User: The target is the Secretion system C-terminal sorting domain-containing protein from Ignavibacteriales.

Target sequence: MYAVLDQENAITEIHEDNNKGYNILGVSPVLGLEDAANILPEDYALYQSYPNPFNPSTTIKYSIPNSDIVNIKVFDILGREVAVLLNEYKPAGTYNIEFNASRFASGVYFYQLHSGNFVETKKMVLLK

Starting binder: SSSKEDIRKAFEKLEEAYDKNPEEFIEAMKDFYKAAVGDIADEDLEEIIEALDKDPDAKERQYRFFKVIFKSVMKDNS

The two are predicted to dock like this:
Amino acid sequence: MYAVLDQENAITEIHEDNNKGYNILGVSPVLGLEDAANILPEDYALYQSYPNPFNPSTTIKYSIPNSDIVNIKVFDILGREVAVLLNEYKPAGTYNIEFNASRFASGVYFYQLHSGNFVETKKMVLLK
Amino acid sequence: SSSKEDIRKAFEKLEEAYDKNPEEFIEAMKDFYKAAVGDIADEDLEEIIEALDKDPDAKERQYRFFKVIFKSVMKDNS
């Protein structure tokens, strides 16, 4: 029951791609708001980053069903932590976060999601 | 790209090899890496082996990292 969604978000798009912005009370692109509000994840998920292989940026998608602290780290093949992409409280939802590896050498890297008791690690390949 | 049973067996072998000679540990590590992570480029493997030889902390760090990977792979879809 979000006040934003109840009303008038009478929304007649000003733009063809109504998913942009997700503005709630303004005259906003509207279609994405309703879809976003109705799509809450039922489970934790860590998705394969895309693109993969990547150069120099890739997007990591993840879902959390419970609002909690979310930690996302990147490790090299030696198991050394080389970046922390996220360590903050997030509401339940599905998210994207970018990893920009411009300062990193080509090679295999691992990204890990930790939230609550959920821990998952996946591989990504940087090809400069 | 391996079944969970293959990954579990590879991790057990890695645990058993932790206190063995370096060659045994490296072989168990390669088996676990291929089972849990997939193909490894020769250059990446050589980098790991070199670190194990030159860095006194590398073995413990690598083992703890593989343990994290193992827990993650065995936990999903349970």

Reply: Every structure and binding outcome here is computed, not measured.

User: What does Q62L do in the binder's fourth helix?

Reply: Q62 hydrogen bonds to the backbone of target I77 and rests against target L78. With leucine, predicted binding is improved, and this becomes the working design. L62 gives up the hydrogen bond but keeps the L78 contact as the binder shifts. A nonpolar neighbor probably suits that target leucine better.

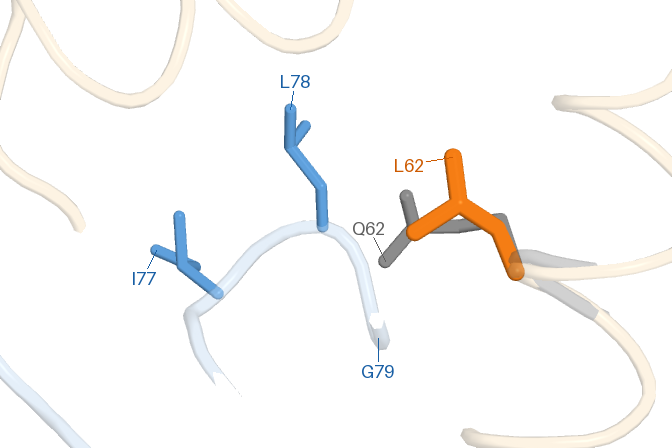
Q62L near target I77, L78 and G79, with the old binder laid onto the new pose, the old side chain gray, the new one orange and target residues blue. Here and below, any dashes link polar atoms that lie close in one sampled model; the text goes by what most predictions agree on, which may be fewer bonds.

User: What about V37W, R61L and F65I together?

Reply: V37, in helix 2, touches target F110 and K123, with a backbone hydrogen bond to the latter. In helix 4, R61 bonds to the backbone of target L78 and lies against R80, while F65 meets target F75, G79 and F110. Predicted affinity falls sharply. No reliable bound arrangement emerges, and the blame cannot be assigned to any one substitution.

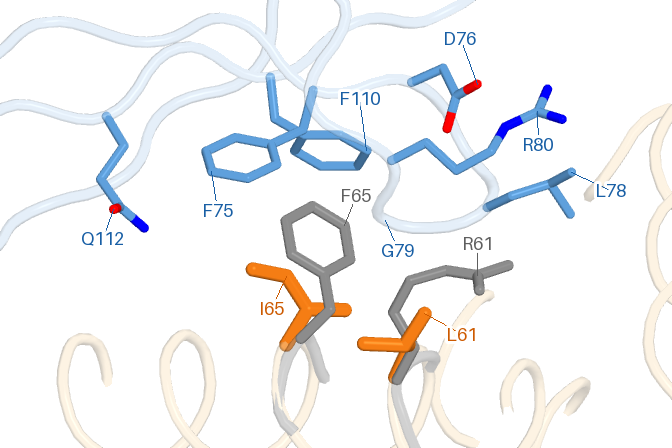
F65I and R61L laid onto the earlier pose, near target F75, L78, G79, R80 and F110.

User: And changing only position 65, with F65N?

Reply: This removes the ring that sits against target F75, G79 and F110. The design is predicted to bind far worse, with no dependable placement on the target. Asparagine is small and polar, so it probably covers this hydrophobic patch poorly.

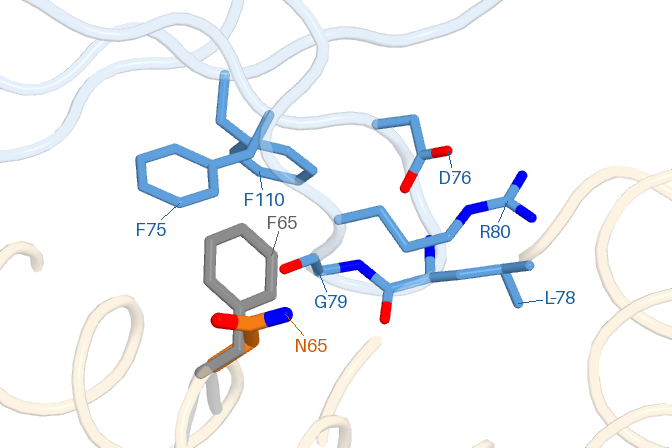
F65N laid onto the earlier pose, near target F75, G79 and F110.

User: How does V73F fare?

Reply: V73, in helix 4, has no consistent contact with the target. Predicted affinity is lower with phenylalanine. F73 finds no partner either, though the binder shifts and its Y33 gains a hydrogen bond to the backbone of target I77. These contacts do not explain the loss.

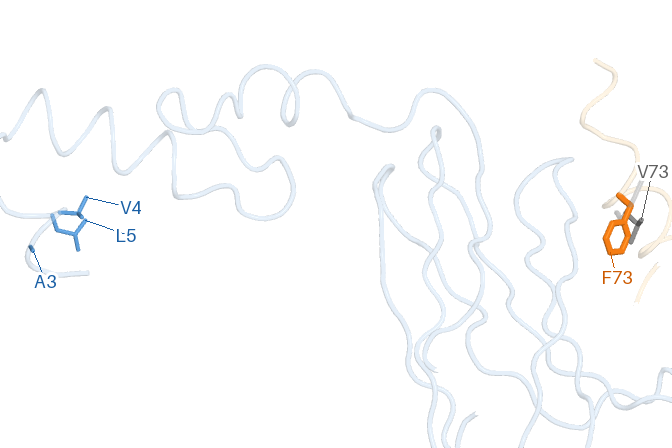
V73F with target A3, V4 and L5.

User: What happens with A36G?

Reply: A36 sits in helix 2 without a lasting target contact. Predicted binding is reduced. Glycine adds no contact, the binder moves, and its Y33 again bonds to the backbone of target I77. Glycine's flexibility may weaken the helix next to binder V37.

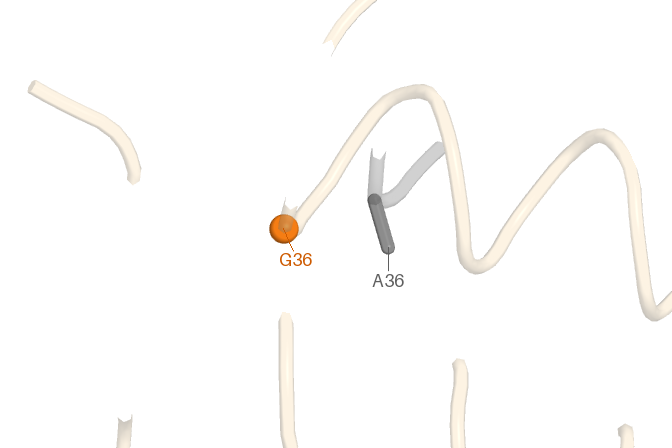
A36G, with no target residue close enough to draw.

User: What does R61P do?

Reply: R61 hydrogen bonds to the backbone of target L78 and leans on target R80. Proline is computed to be strongly unfavorable, leaving no credible complex. It cannot donate that hydrogen bond and probably distorts helix 4 too.

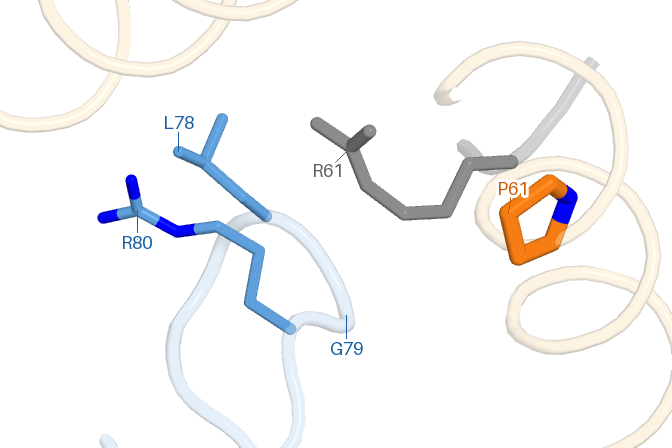
R61P with target L78, G79 and R80.

User: How about combining G38L, L62F and S72A?

Reply: G38 is a loop residue with no regular target partner, L62 touches target L78, and S72 contacts target T121 and bonds to its backbone. Predicted affinity is much lower, and the binder's placement becomes uncertain. A strained loop, crowding at position 62 or the missing serine hydroxyl could each contribute, but this design does not separate them.

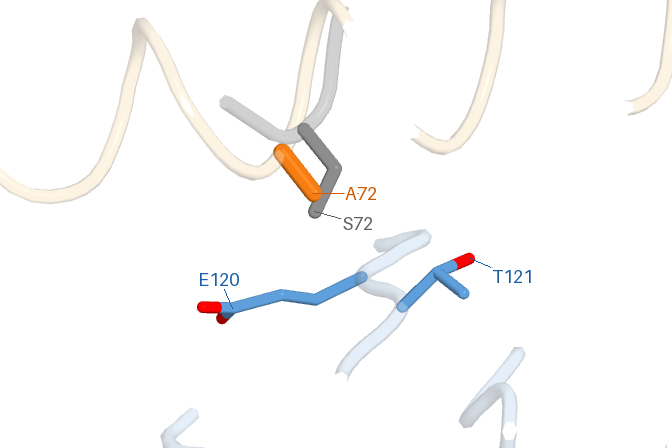
S72A with target E120 and T121.

User: What comes of V37L?

Reply: V37 lies against target F110 and K123 and makes a backbone hydrogen bond to K123. Predicted affinity rises greatly, so L37 joins L62 in the working design. Leucine keeps the F110 contact and the hydrogen bond. The pose shifts, moving binder I69 from target F110 to T121 and costing binder S72 its bond to T121. The longer side chain may fit better against F110, letting the binder settle differently.

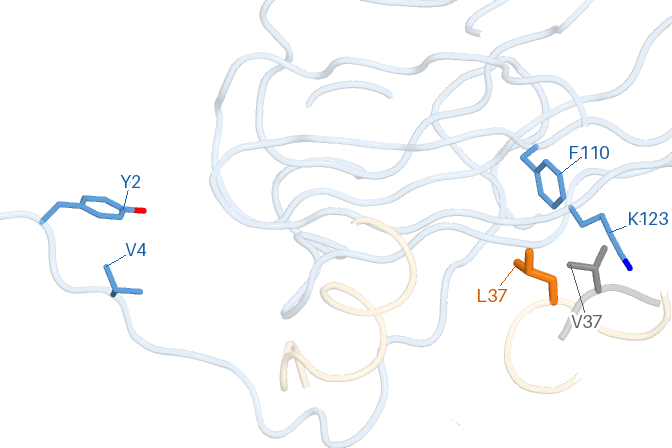
V37L with target Y2, V4, F110 and K123.

User: And A51Y, in helix 3?

Reply: A51 sets its methyl group against target L78. Predicted binding is greatly reduced by tyrosine. There is no trustworthy pose to inspect, but the ring may be too bulky for this spot.

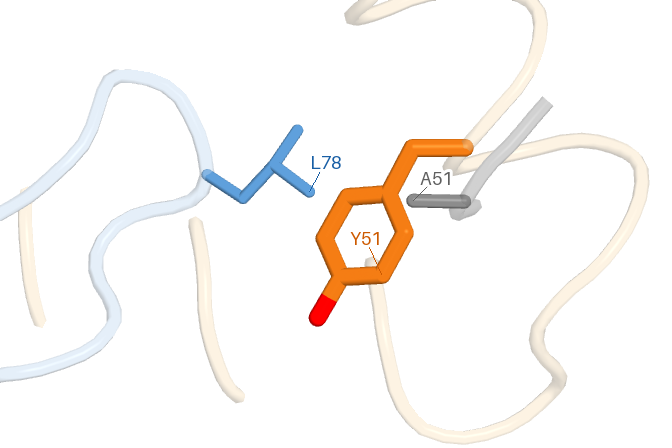
A51Y with target L78.

User: What do E47A, F65L and V68A do together?

Reply: E47, in helix 3, touches target I77. F65 covers target F75, G79 and F110, and V68, in helix 4, only grazes target Q112 and V119. This combination is predicted to bind better, and all three substitutions enter the working design.

A47 just brushes target L78, A68 lightly meets target Q112 and T121, and L65 keeps G79 and F110 while losing F75. Binder Y33 moves from target F110 to I77, binder L37 and I69 regain packing against target K123 and F110 respectively, and binder R61 no longer holds its charge near target R80. Smaller side chains may allow a snugger fit, though none earns the credit alone.

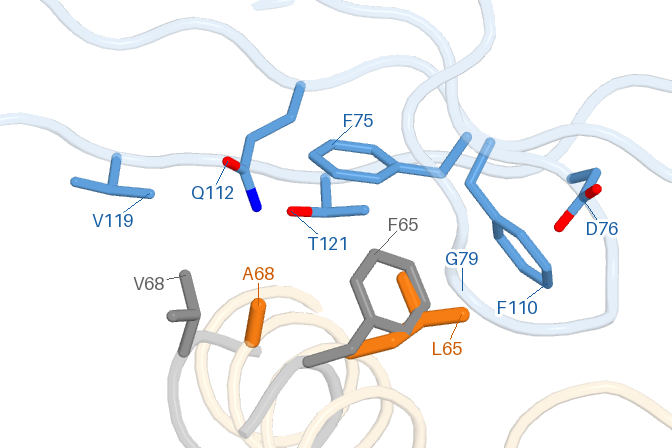
F65L and V68A with target F75, G79, F110, Q112, V119 and T121.

User: What is the effect of K75R?

Reply: Binder K75, at the end of helix 4, hydrogen bonds to the backbone of target V119. Predicted binding is essentially unchanged, so lysine stays. Arginine keeps the bond, touches target F118 and forms a salt bridge with target E120. The cost of drawing charged groups out of water may offset those gains.

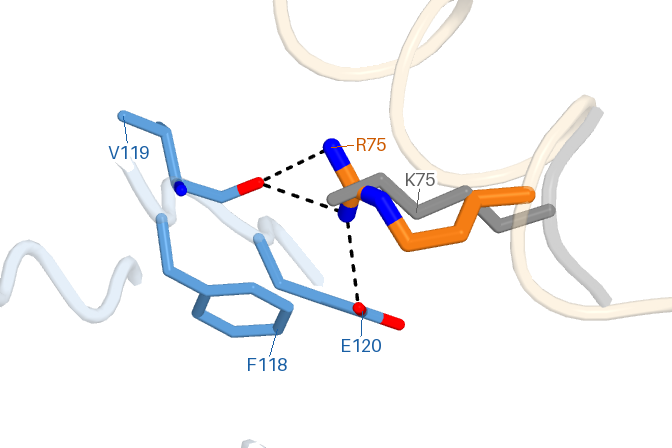
K75R with target F118, V119 and E120.

User: How does I40F turn out?

Reply: I40 lies in a loop and makes no persistent target contact. Predicted affinity stays about level, and the substitution is not kept. F40 reaches target I77, but binder L37 loses its backbone hydrogen bond to target K123, so the effects may cancel.

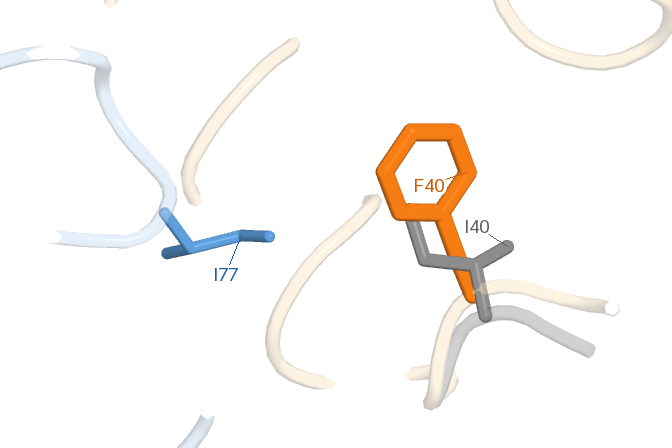
I40F with target I77.

User: What about A51F, R61A and I69P?

Reply: A51 touches target L78, R61 bonds to that residue's backbone and contacts target G79 and R80, and I69 rests on target F110 and T121. The set is computed to be highly unfavorable and yields no convincing complex. Added bulk, a lost hydrogen bond and a proline within helix 4 are all plausible causes.

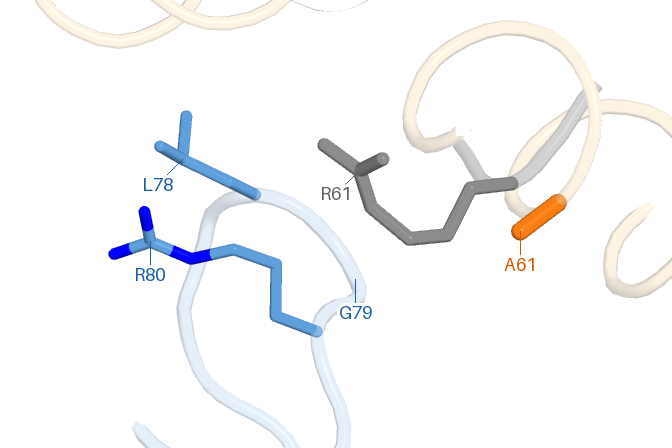
R61A laid onto the earlier pose, near target L78, G79 and R80.

User: And D76E in the binder's C-terminal loop?

Reply: Binder D76 forms a salt bridge with target K122 while sitting near the like charge of target E120. Glutamate is predicted to bind about equally well, and aspartate is retained. Both the attraction and the repulsion persist, which suggests the extra length matters little.

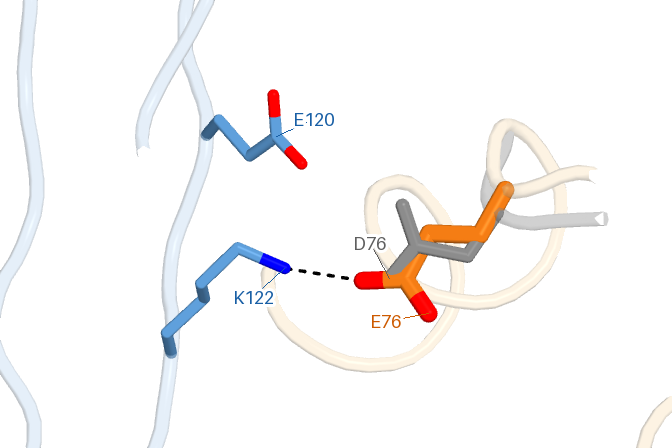
Binder D76E with target E120 and K122.

User: What does A51Y do in the current working design?

Reply: A51 still sits against target L78. Predicted affinity falls, so alanine stays. This time there is a modelled pose, in which Y51 touches target L78 and R80 while binder R61 loses its hydrogen bond to the L78 backbone. The ring probably disturbs the fit around this target loop.

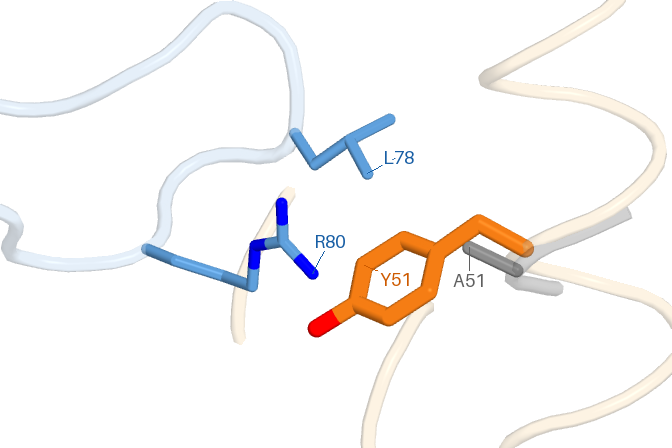
A51Y with target L78 and R80.

User: What happens with D6R, in helix 1?

Reply: D6 has no stable contact with the target. Reversing its charge leaves predicted binding about the same, and the change is not carried forward. R6 finds no partner either, presumably because it lies outside the interface.

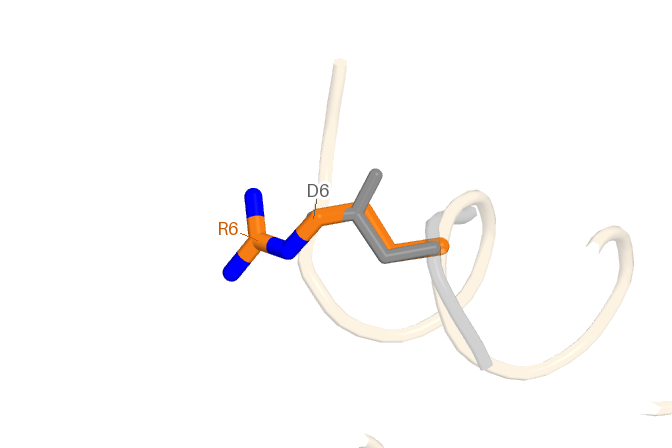
D6R, with no target residue close enough to draw.

User: How do I40F, K75R and D76E behave together?

Reply: In the binder, I40 has no regular partner, K75 bonds to the backbone of target V119, and D76 pairs with target K122 near E120. Predicted affinity is practically unchanged, and the working design stands. F40 meets target I77, R75 meets target F118 without the V119 bond, and E76 keeps the same charged neighbors. Binder L37 loses its bond to target K123, so new packing may simply balance lost hydrogen bonds.

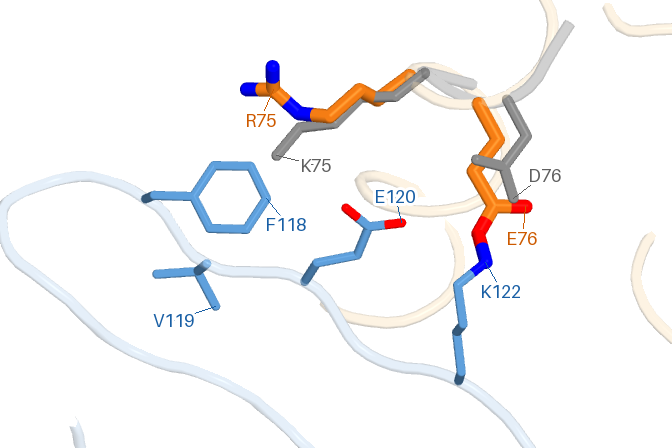
Binder K75R and D76E with target F118, V119, E120 and K122.

User: Which design is best overall?

Reply: The one carrying V37L, E47A, Q62L, F65L and V68A. It is predicted to bind far better than the starting binder, and its interface is modelled with confidence.

Final sequence: SSSKEDIRKAFEKLEEAYDKNPEEFIEAMKDFYKAALGDIADEDLEAIIEALDKDPDAKERLYRLFKAIFKSVMKDNS

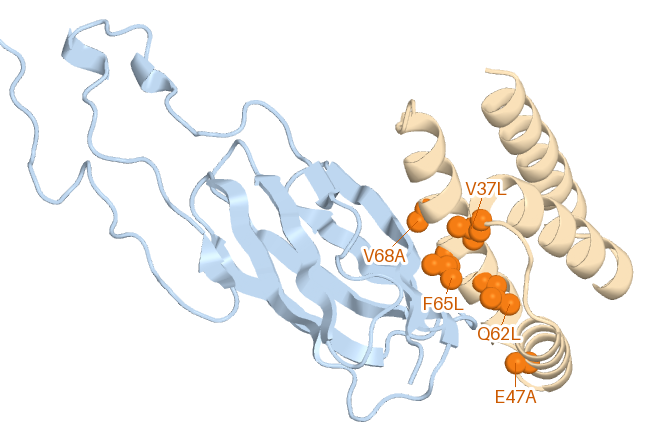
The whole final complex, with the target pale blue, the binder pale orange and side chains that differ from the start as orange spheres.

User: What does this target want from a binder?

Reply: The predictions favor nonpolar cover for the target's I77, L78 and G79 loop and for F110 on its strand. Binder Y33, D44, I48, A51 and L62 surround I77 and L78, while binder L37, L65 and I69 meet F110. Leucine is favored at 37 and 62, each supported by a single substitution. Position 65 appears to need a hydrophobic side chain, with phenylalanine or leucine accommodated and asparagine strongly disfavored. Position 51 favors small alanine over tyrosine.

Around this core, binder R61, S72 and K75 hydrogen bond to the backbones of target L78, T121 and V119 respectively, and either acidic residue at binder position 76 pairs with target K122. Extra contacts from positions 40 and 75 bring no predicted gain.

The predictions argue against proline at 61, glycine at 36 and phenylalanine at 73, even though the latter two positions make no steady contact. Aromatic rings at 37 and 62 and proline at 69 are also suspect, but appear only alongside other substitutions.